Designing a minibinder against a bacterial SUI1-related protein

The target is a bacterial translation initiation factor SUI1-related protein.

Target sequence: MADPKKPSSPFSSLASLRDALPAGPERAPAPAPSAPAAKDPFAAKIVVAKSRKGRGGKTVTTIAGIAEHALEAITKELKHALGTGATIEDGEIVVQGEHGPRIKQWLEQRGAKRVVLGS

Starting binder: SDDFDEFLEGIVESPTLTEAEAHENFRDFVDFERDEGVSEETLREYRREFLELARVVYERRRAAQ

Structure prediction before any mutation:
């Protein structure tokens, strides 16, 4: 004699109830994993290079690869550490004068692991 | 200006910067300011202020050695 009720799903109505999602508040989609909130300002390779700027071709030292969120703070710290002028241009720090080796050392002391002199 | 004030703060806050290096850095600063269009009258004022600050800073540093 066949059993009219299947024991493998005695709570089919429970499963149907879950499929028919109640009209109550739905949980919003789970937030995406947060972006790295404490991103290392030195995660990318940093290139410290001598260059020229202005009509006279004045010597500058450029620093590429520092995370954008850290550019302003690092520039201010560098100005105070070197006693020089510096600006931010196109996502790079531009330091007045030739300071490559000192900037490389300073960055390494701050925890930068991949700092190269580009010229 | 704000750029010059920050430059002077850098001189004060760089204890290993030599007097000669400070003068070299000031020359560079002035050259960049001139290219930005800062008047020679203003640059002359910057020089007066820099020379006075450098005199005080470096006299103090020599006395501490």

All structures and effects on binding described here are computed predictions, not measurements.

What happens if the binder changes F to W at position 7 and F to H at position 32? F7, in the first helix, rests on target T84, while F32, in the second, lies against target K53, K58, V60 and Q96. The pair is predicted to impair binding severely, with no reliable placement of the binder. Either phenylalanine could matter. The starting design remains the template, the best design so far, on which each step builds.

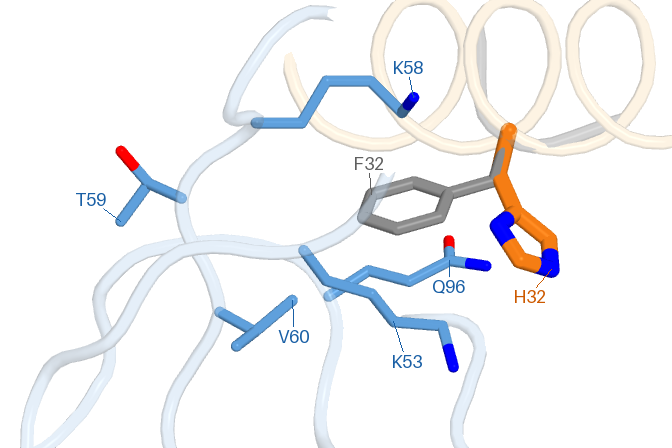
F to H at position 32 near target K58, V60 and Q96, with the old side chain gray, the new one orange and target residues blue. In every panel, a dashed line is a polar contact in that particular model; the description keeps to bonds found in a majority of the models.

How about F to Q at position 7 with E to N at position 13, where F7 touches target T84 and E13 hydrogen bonds to target H80? This scores far below the template and has no dependable docking. Glutamine may lack the necessary nonpolar surface, or asparagine the reach.

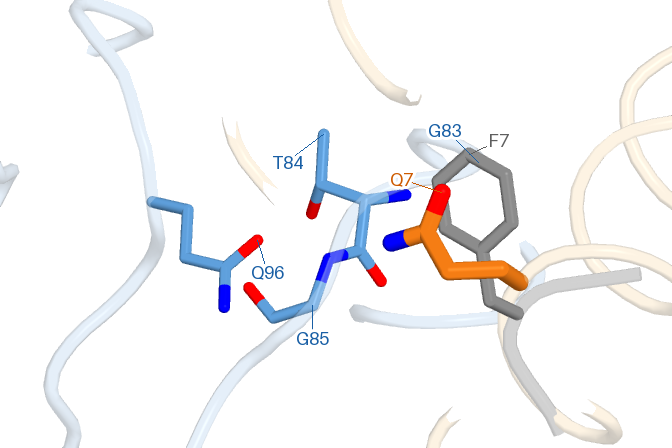
F to Q at position 7, beside target G83, T84 and G85.

Can other hydrophobic residues replace the rings on target T84 and around target V60, with F to M at position 7 and F to L at position 32? The variant badly underperforms in silico, and its position is uncertain. Hydrophobicity alone seems insufficient at one or both sites.

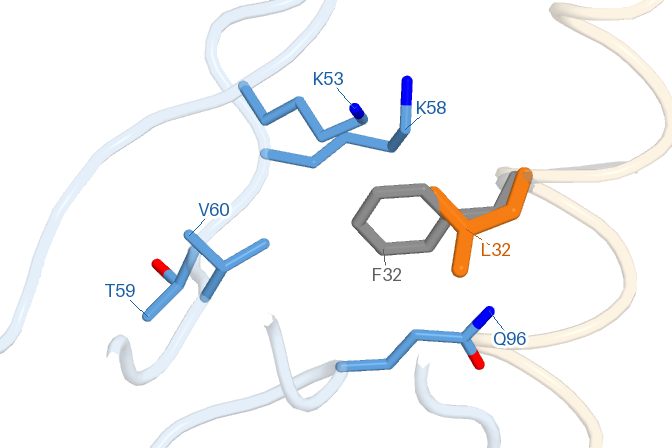
F to L at position 32, among target K58, V60 and Q96.

What follows from I to H at position 11, which grazes target G83, and D to Y at position 31, which leans on target K58? This step is predicted to be very harmful. No convincing complex forms, so contacts cannot tell us which mutation is responsible.

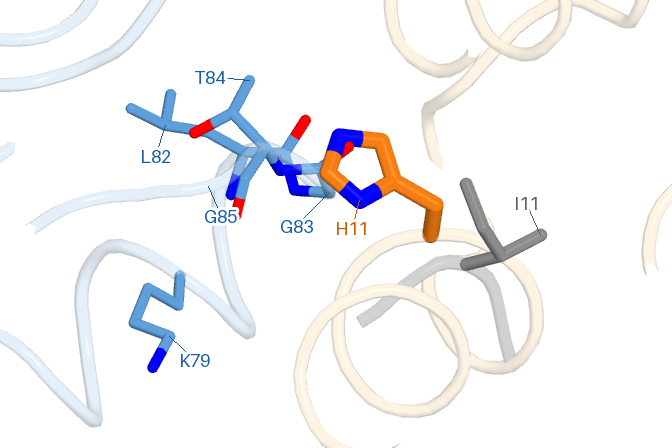
I to H at position 11, near target L82, G83 and T84.

What of E to Q at position 6 and F to Y at position 7, given that E6 forms a salt bridge with target K79 and F7 meets target T84? The result scores far below the template, without a trustworthy binding mode. The missing charge or the added hydroxyl could be the cause.

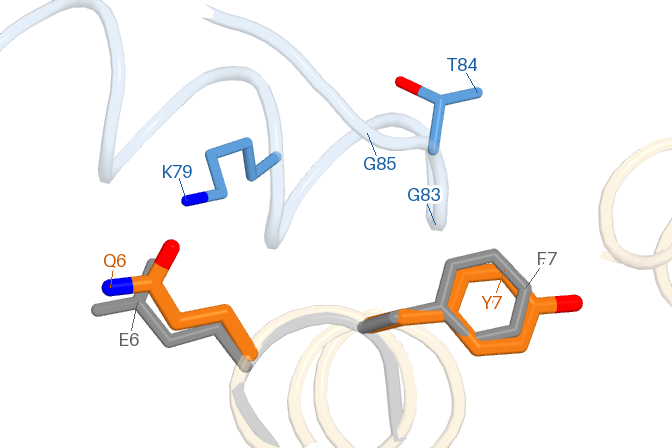
E to Q at position 6 and F to Y at position 7, by target K79 and T84.

Now take S to A at position 14, in the loop, and D to N at position 28, in the second helix. S14 hydrogen bonds to the backbone of target H80, A81 and G83, and D28 skims target Q96 and G97. Which way does it go? The pair is predicted to improve binding and becomes the template. A14 makes a backbone-to-backbone hydrogen bond with target H80, binder I11 settles onto target G83, and N28 stays marginal. Alanine may let the loop sit more snugly, though removing the charge at 28 could also contribute.

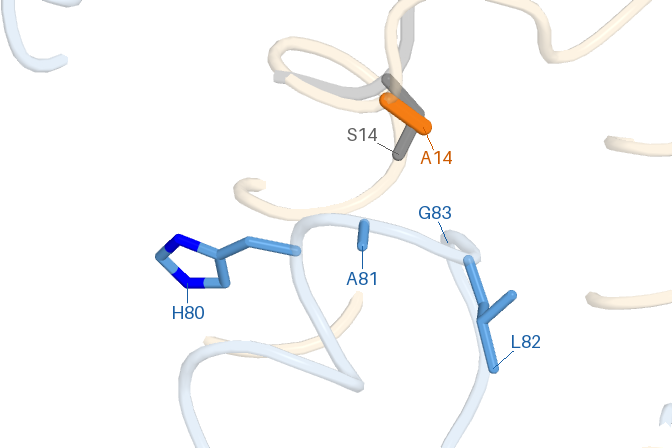
S to A at position 14, beside target H80, A81, L82 and G83.

What would you expect from F to K at position 32, facing target K53, K58, V60 and Q96, with R to K at position 55, a third-helix site without lasting target contact? The step is predicted to impair binding greatly, leaving the docking unresolved. A positive charge plausibly fits poorly between the target's lysines.

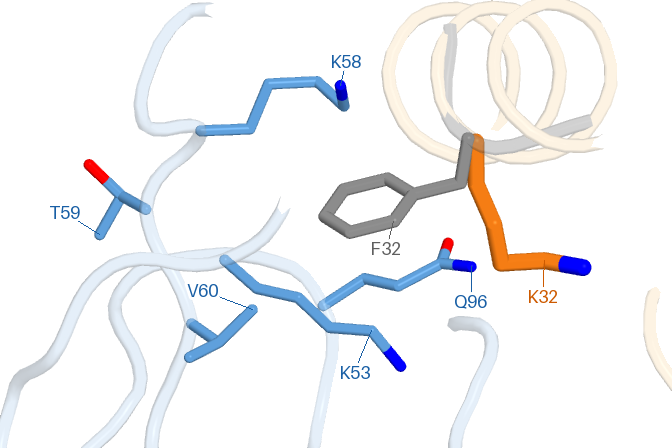
F to K at position 32, near target K53, K58 and V60.

And F to P at position 7, over target T84, with R to Q at position 60, off the interface in the third helix? This scores far below the template, with no credible placement. Proline removes the aromatic ring and probably distorts the first helix.

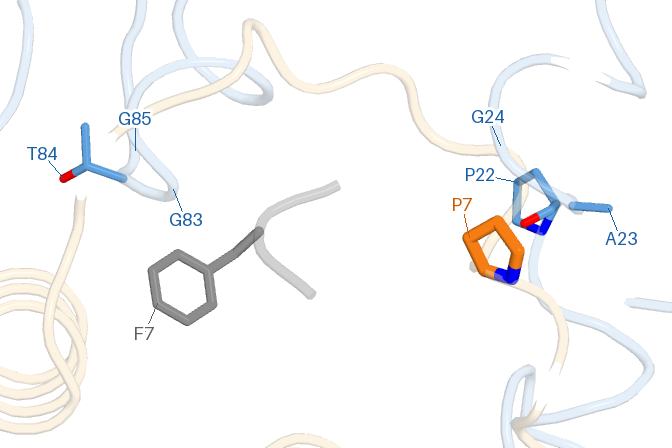
F to P at position 7, with target G83, T84 and G85.

How does the binder respond to A to L at position 14, whose backbone bonds to target H80, and R to F at the noncontacting position 55? It underperforms heavily in silico. L14 presses on target A81 and L82, while F55 stays clear. Binder D3 and F29 gain bonds to target K79 and Q96 respectively, but binder I11 and E13 lose their packing. The bulkier leucine may pry the end of the first helix away.

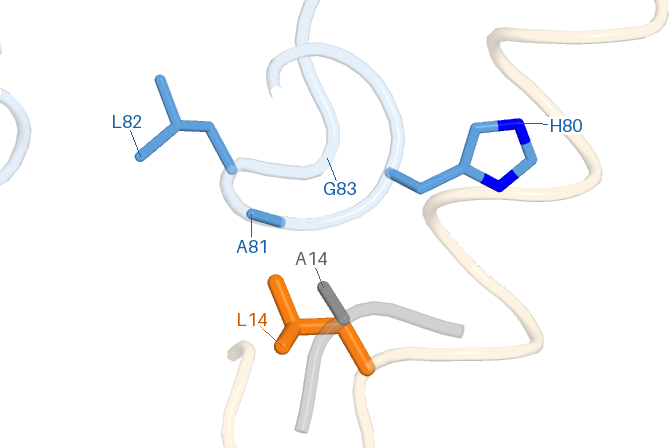
A to L at position 14, by target A81 and L82.

What if F to Q at position 7, on target T84, comes with L to T at position 17, a loop residue brushing target L82 and G83? The combination is predicted to be very harmful and gives no reliable complex. It echoes the earlier glutamine result, casting suspicion on position 7.

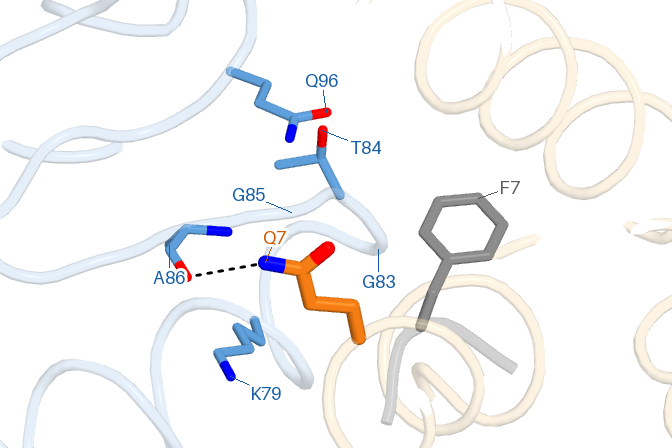
F to Q at position 7, near target G83, T84 and G85.

Where do E to I at position 6 and F to V at position 7 lead, replacing residues that lie on target K79 and T84? They score below the template. The binder shifts, with I6 spreading over target K79, H80, G83 and T84 while V7 hardly reaches. Binder E21 gains a salt bridge to target R102, but binder E13 lets go of target H80. Isoleucine may partly stand in for the lost ring.

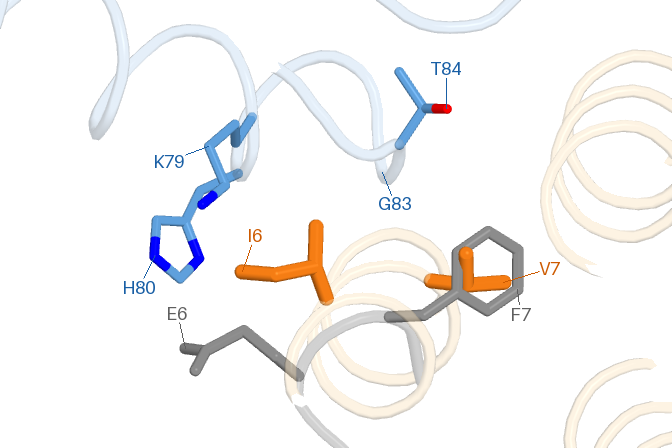
E to I at position 6 and F to V at position 7, by target K79, H80, G83 and T84.

What comes of T to Y at position 16, in the loop, and L to D at position 51, in the third helix, when neither old residue steadily touches the target? The pair is predicted to be helpful and is carried forward. Neither new residue makes steady contact either, although binder E21 gains a salt bridge with target R102. Any effect appears indirect, and the contacts do not show how it arises.

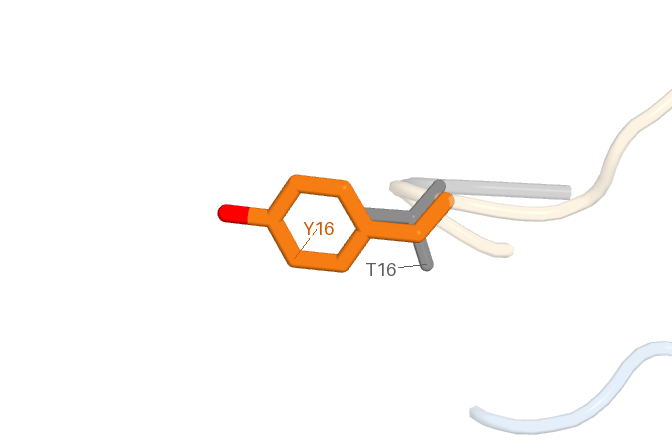
T to Y at position 16, with no target residue close enough to draw.

Consider E to D at position 6 and P to K at position 15. E6 touches target H80 and pairs with target K79, while P15, in the loop, grazes target A81. What is your guess? The variant scores above the template and replaces it. D6 keeps the salt bridge, and binder D3 forms another to the same lysine. Binder E9 now hydrogen bonds to target H80, and binder Y16 to the backbone of target L82, although the binder's E21 bridge and N25 packing disappear. A shorter acid or a freer loop could allow this adjustment.

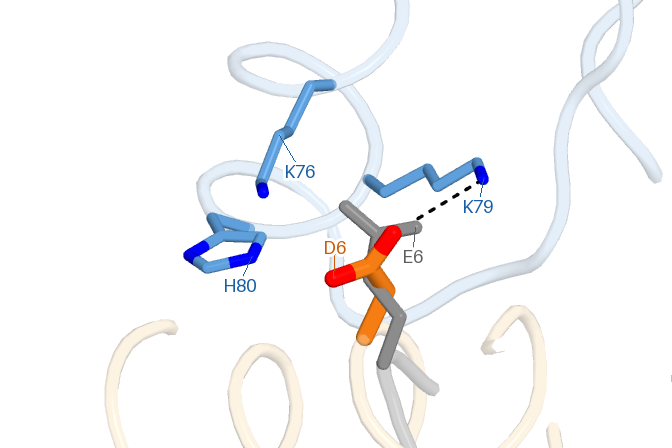
E to D at position 6, near target K76, K79 and H80.

How do E to R at position 13 and L to T at position 17 fare, when E13 hydrogen bonds to target H80 and L17 skims target L82 and G83? They are predicted to impair binding. R13 touches the histidine without bonding, and binder E9 loses its bond there too. T17 bonds to the backbone of target L82 as binder Y16 stops doing so, which looks more like an exchange than a gain.

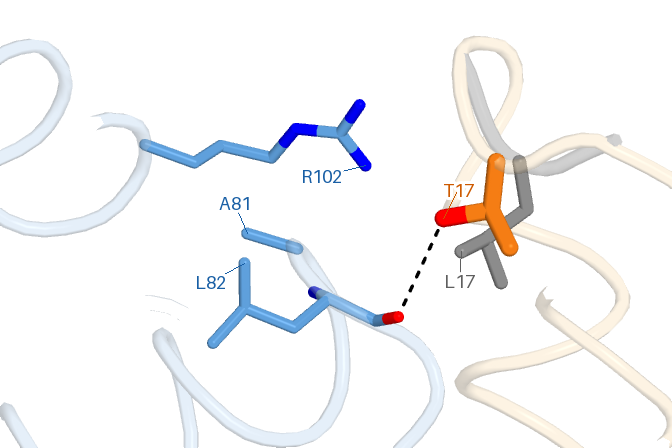
L to T at position 17, near target A81, L82 and R102.

What about D to E at position 6, the partner of target K79, with F to Q at position 29, a second-helix residue lightly touching target G85 and Q96? This scores far below the template. E6 retains the salt bridge and Q29 only brushes target G85, but binder F32 comes off target K58 and V60. Since earlier templates carried E6, a reasonable inference is that F29 helps position the second helix.

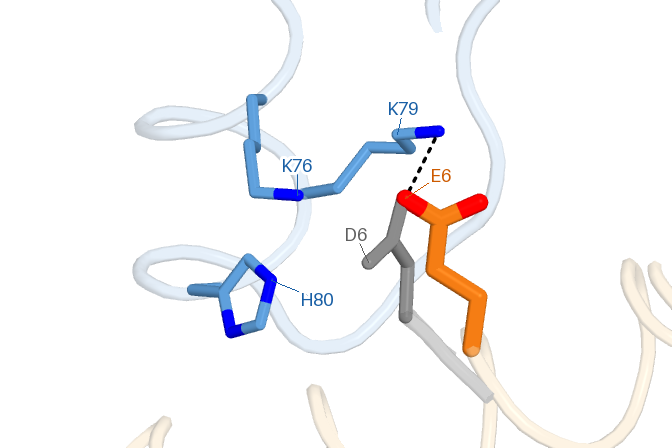
D to E at position 6, beside target K76, K79 and H80.

Suppose we make G to Q at position 10 and Y to Q at position 16. G10, in the first helix, sits just off target K79, H80 and G83, and Y16 lies on target L82 and R102. What then? The step is predicted to be very harmful. Q10 contacts target K79 and G83, but binder D3, D6 and F7 each lose an interaction, and Q16 scarcely reaches target R102. Crowding at 10 and the missing ring at 16 are both plausible causes.

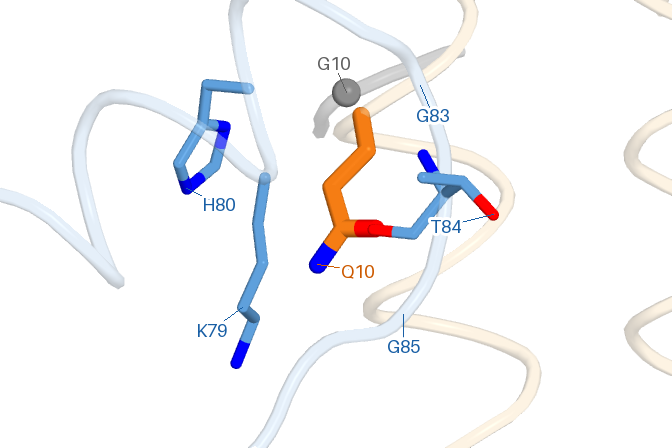
G to Q at position 10, by target K79, H80 and G83.

What is the effect of V to P at position 12, a first-helix site with no steady contact, and Y to D at position 16, on target L82 and R102? The design underperforms by a wide margin in silico. Neither new residue engages the target, and salt bridges from binder D3 to target K79 and binder D35 to target R55 vanish. Proline may disturb the helix, and aspartate likely cannot supply tyrosine's packing.

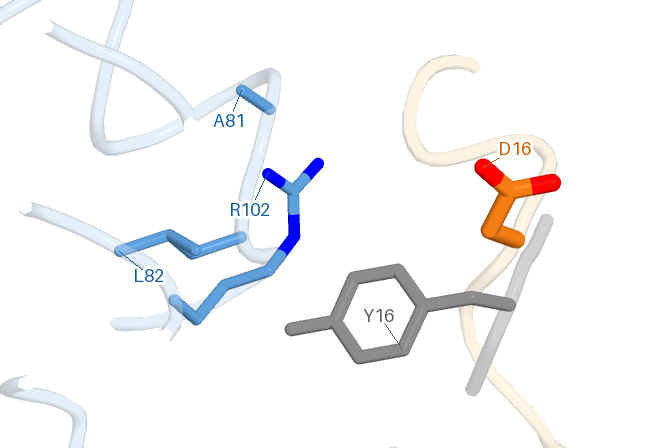
Y to D at position 16, near target A81, L82 and R102.

How would you rank F to W at position 7, on target G83 and T84, with E to Q at position 9, hydrogen bonded to target H80? It scores far below the template. W7 keeps only target T84, Q9 touches target H80 without bonding, and binder D6 moves its packing from target K79 to H80. The larger ring or the lost charge may unsettle the helix's fit.

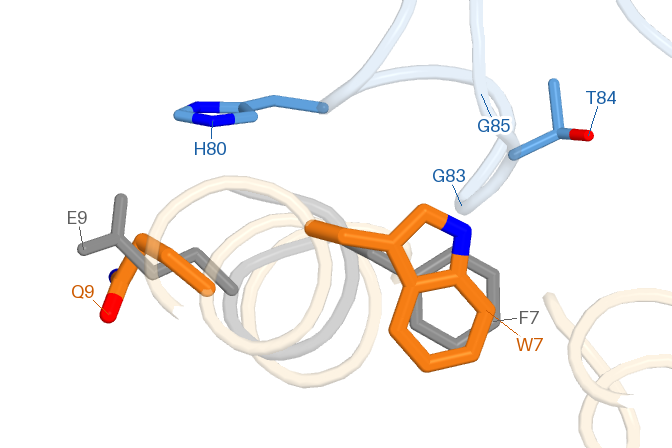
F to W at position 7 and E to Q at position 9, by target H80, G83 and T84.

The best design overall carries D6, A14, K15, Y16, N28 and D51. It scores far above the start, and its interface is predicted with confidence.

Final binder: SDDFDDFLEGIVEAKYLTEAEAHENFRNFVDFERDEGVSEETLREYRREFDELARVVYERRRAAQ

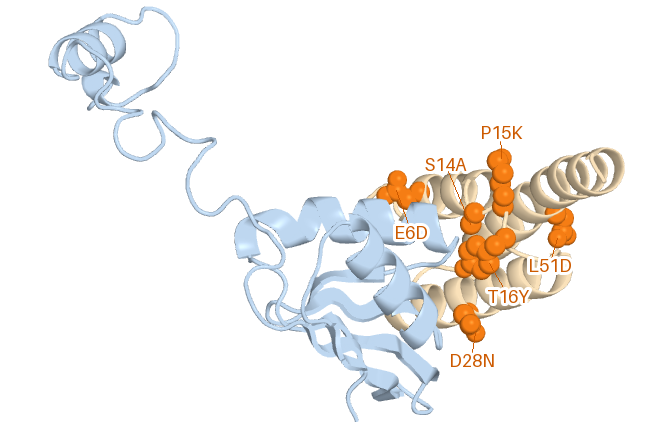
The whole final complex, with the target pale blue, the binder pale orange and side chains that differ from the start as orange spheres.

So what does this target want? Because mutations came in pairs, individual preferences remain inferences. Along the binder's first helix, the predictions favor acids at 3 and 6 for target K79, and glutamates at 9 and 13 for target H80. Near target G83 and T84, they favor phenylalanine at 7, glycine at 10 and isoleucine at 11. In the loop, they favor a small alanine at 14 against target L82, and tyrosine at 16 spanning target L82 and R102.

On the second helix, the favored arrangement has binder N25 bonding to the backbone of target G83, and binder F32 lying on target K58, V60 and Q96, perhaps supported by binder F29. Aspartates at 31 and 35 meet target K58, with the latter also pairing with target R55. The predictions argue against replacing the rings at 7, 16, 29 or 32, adding bulk at 10 or 14, removing the acids facing target K79 and H80, and putting proline in the first helix.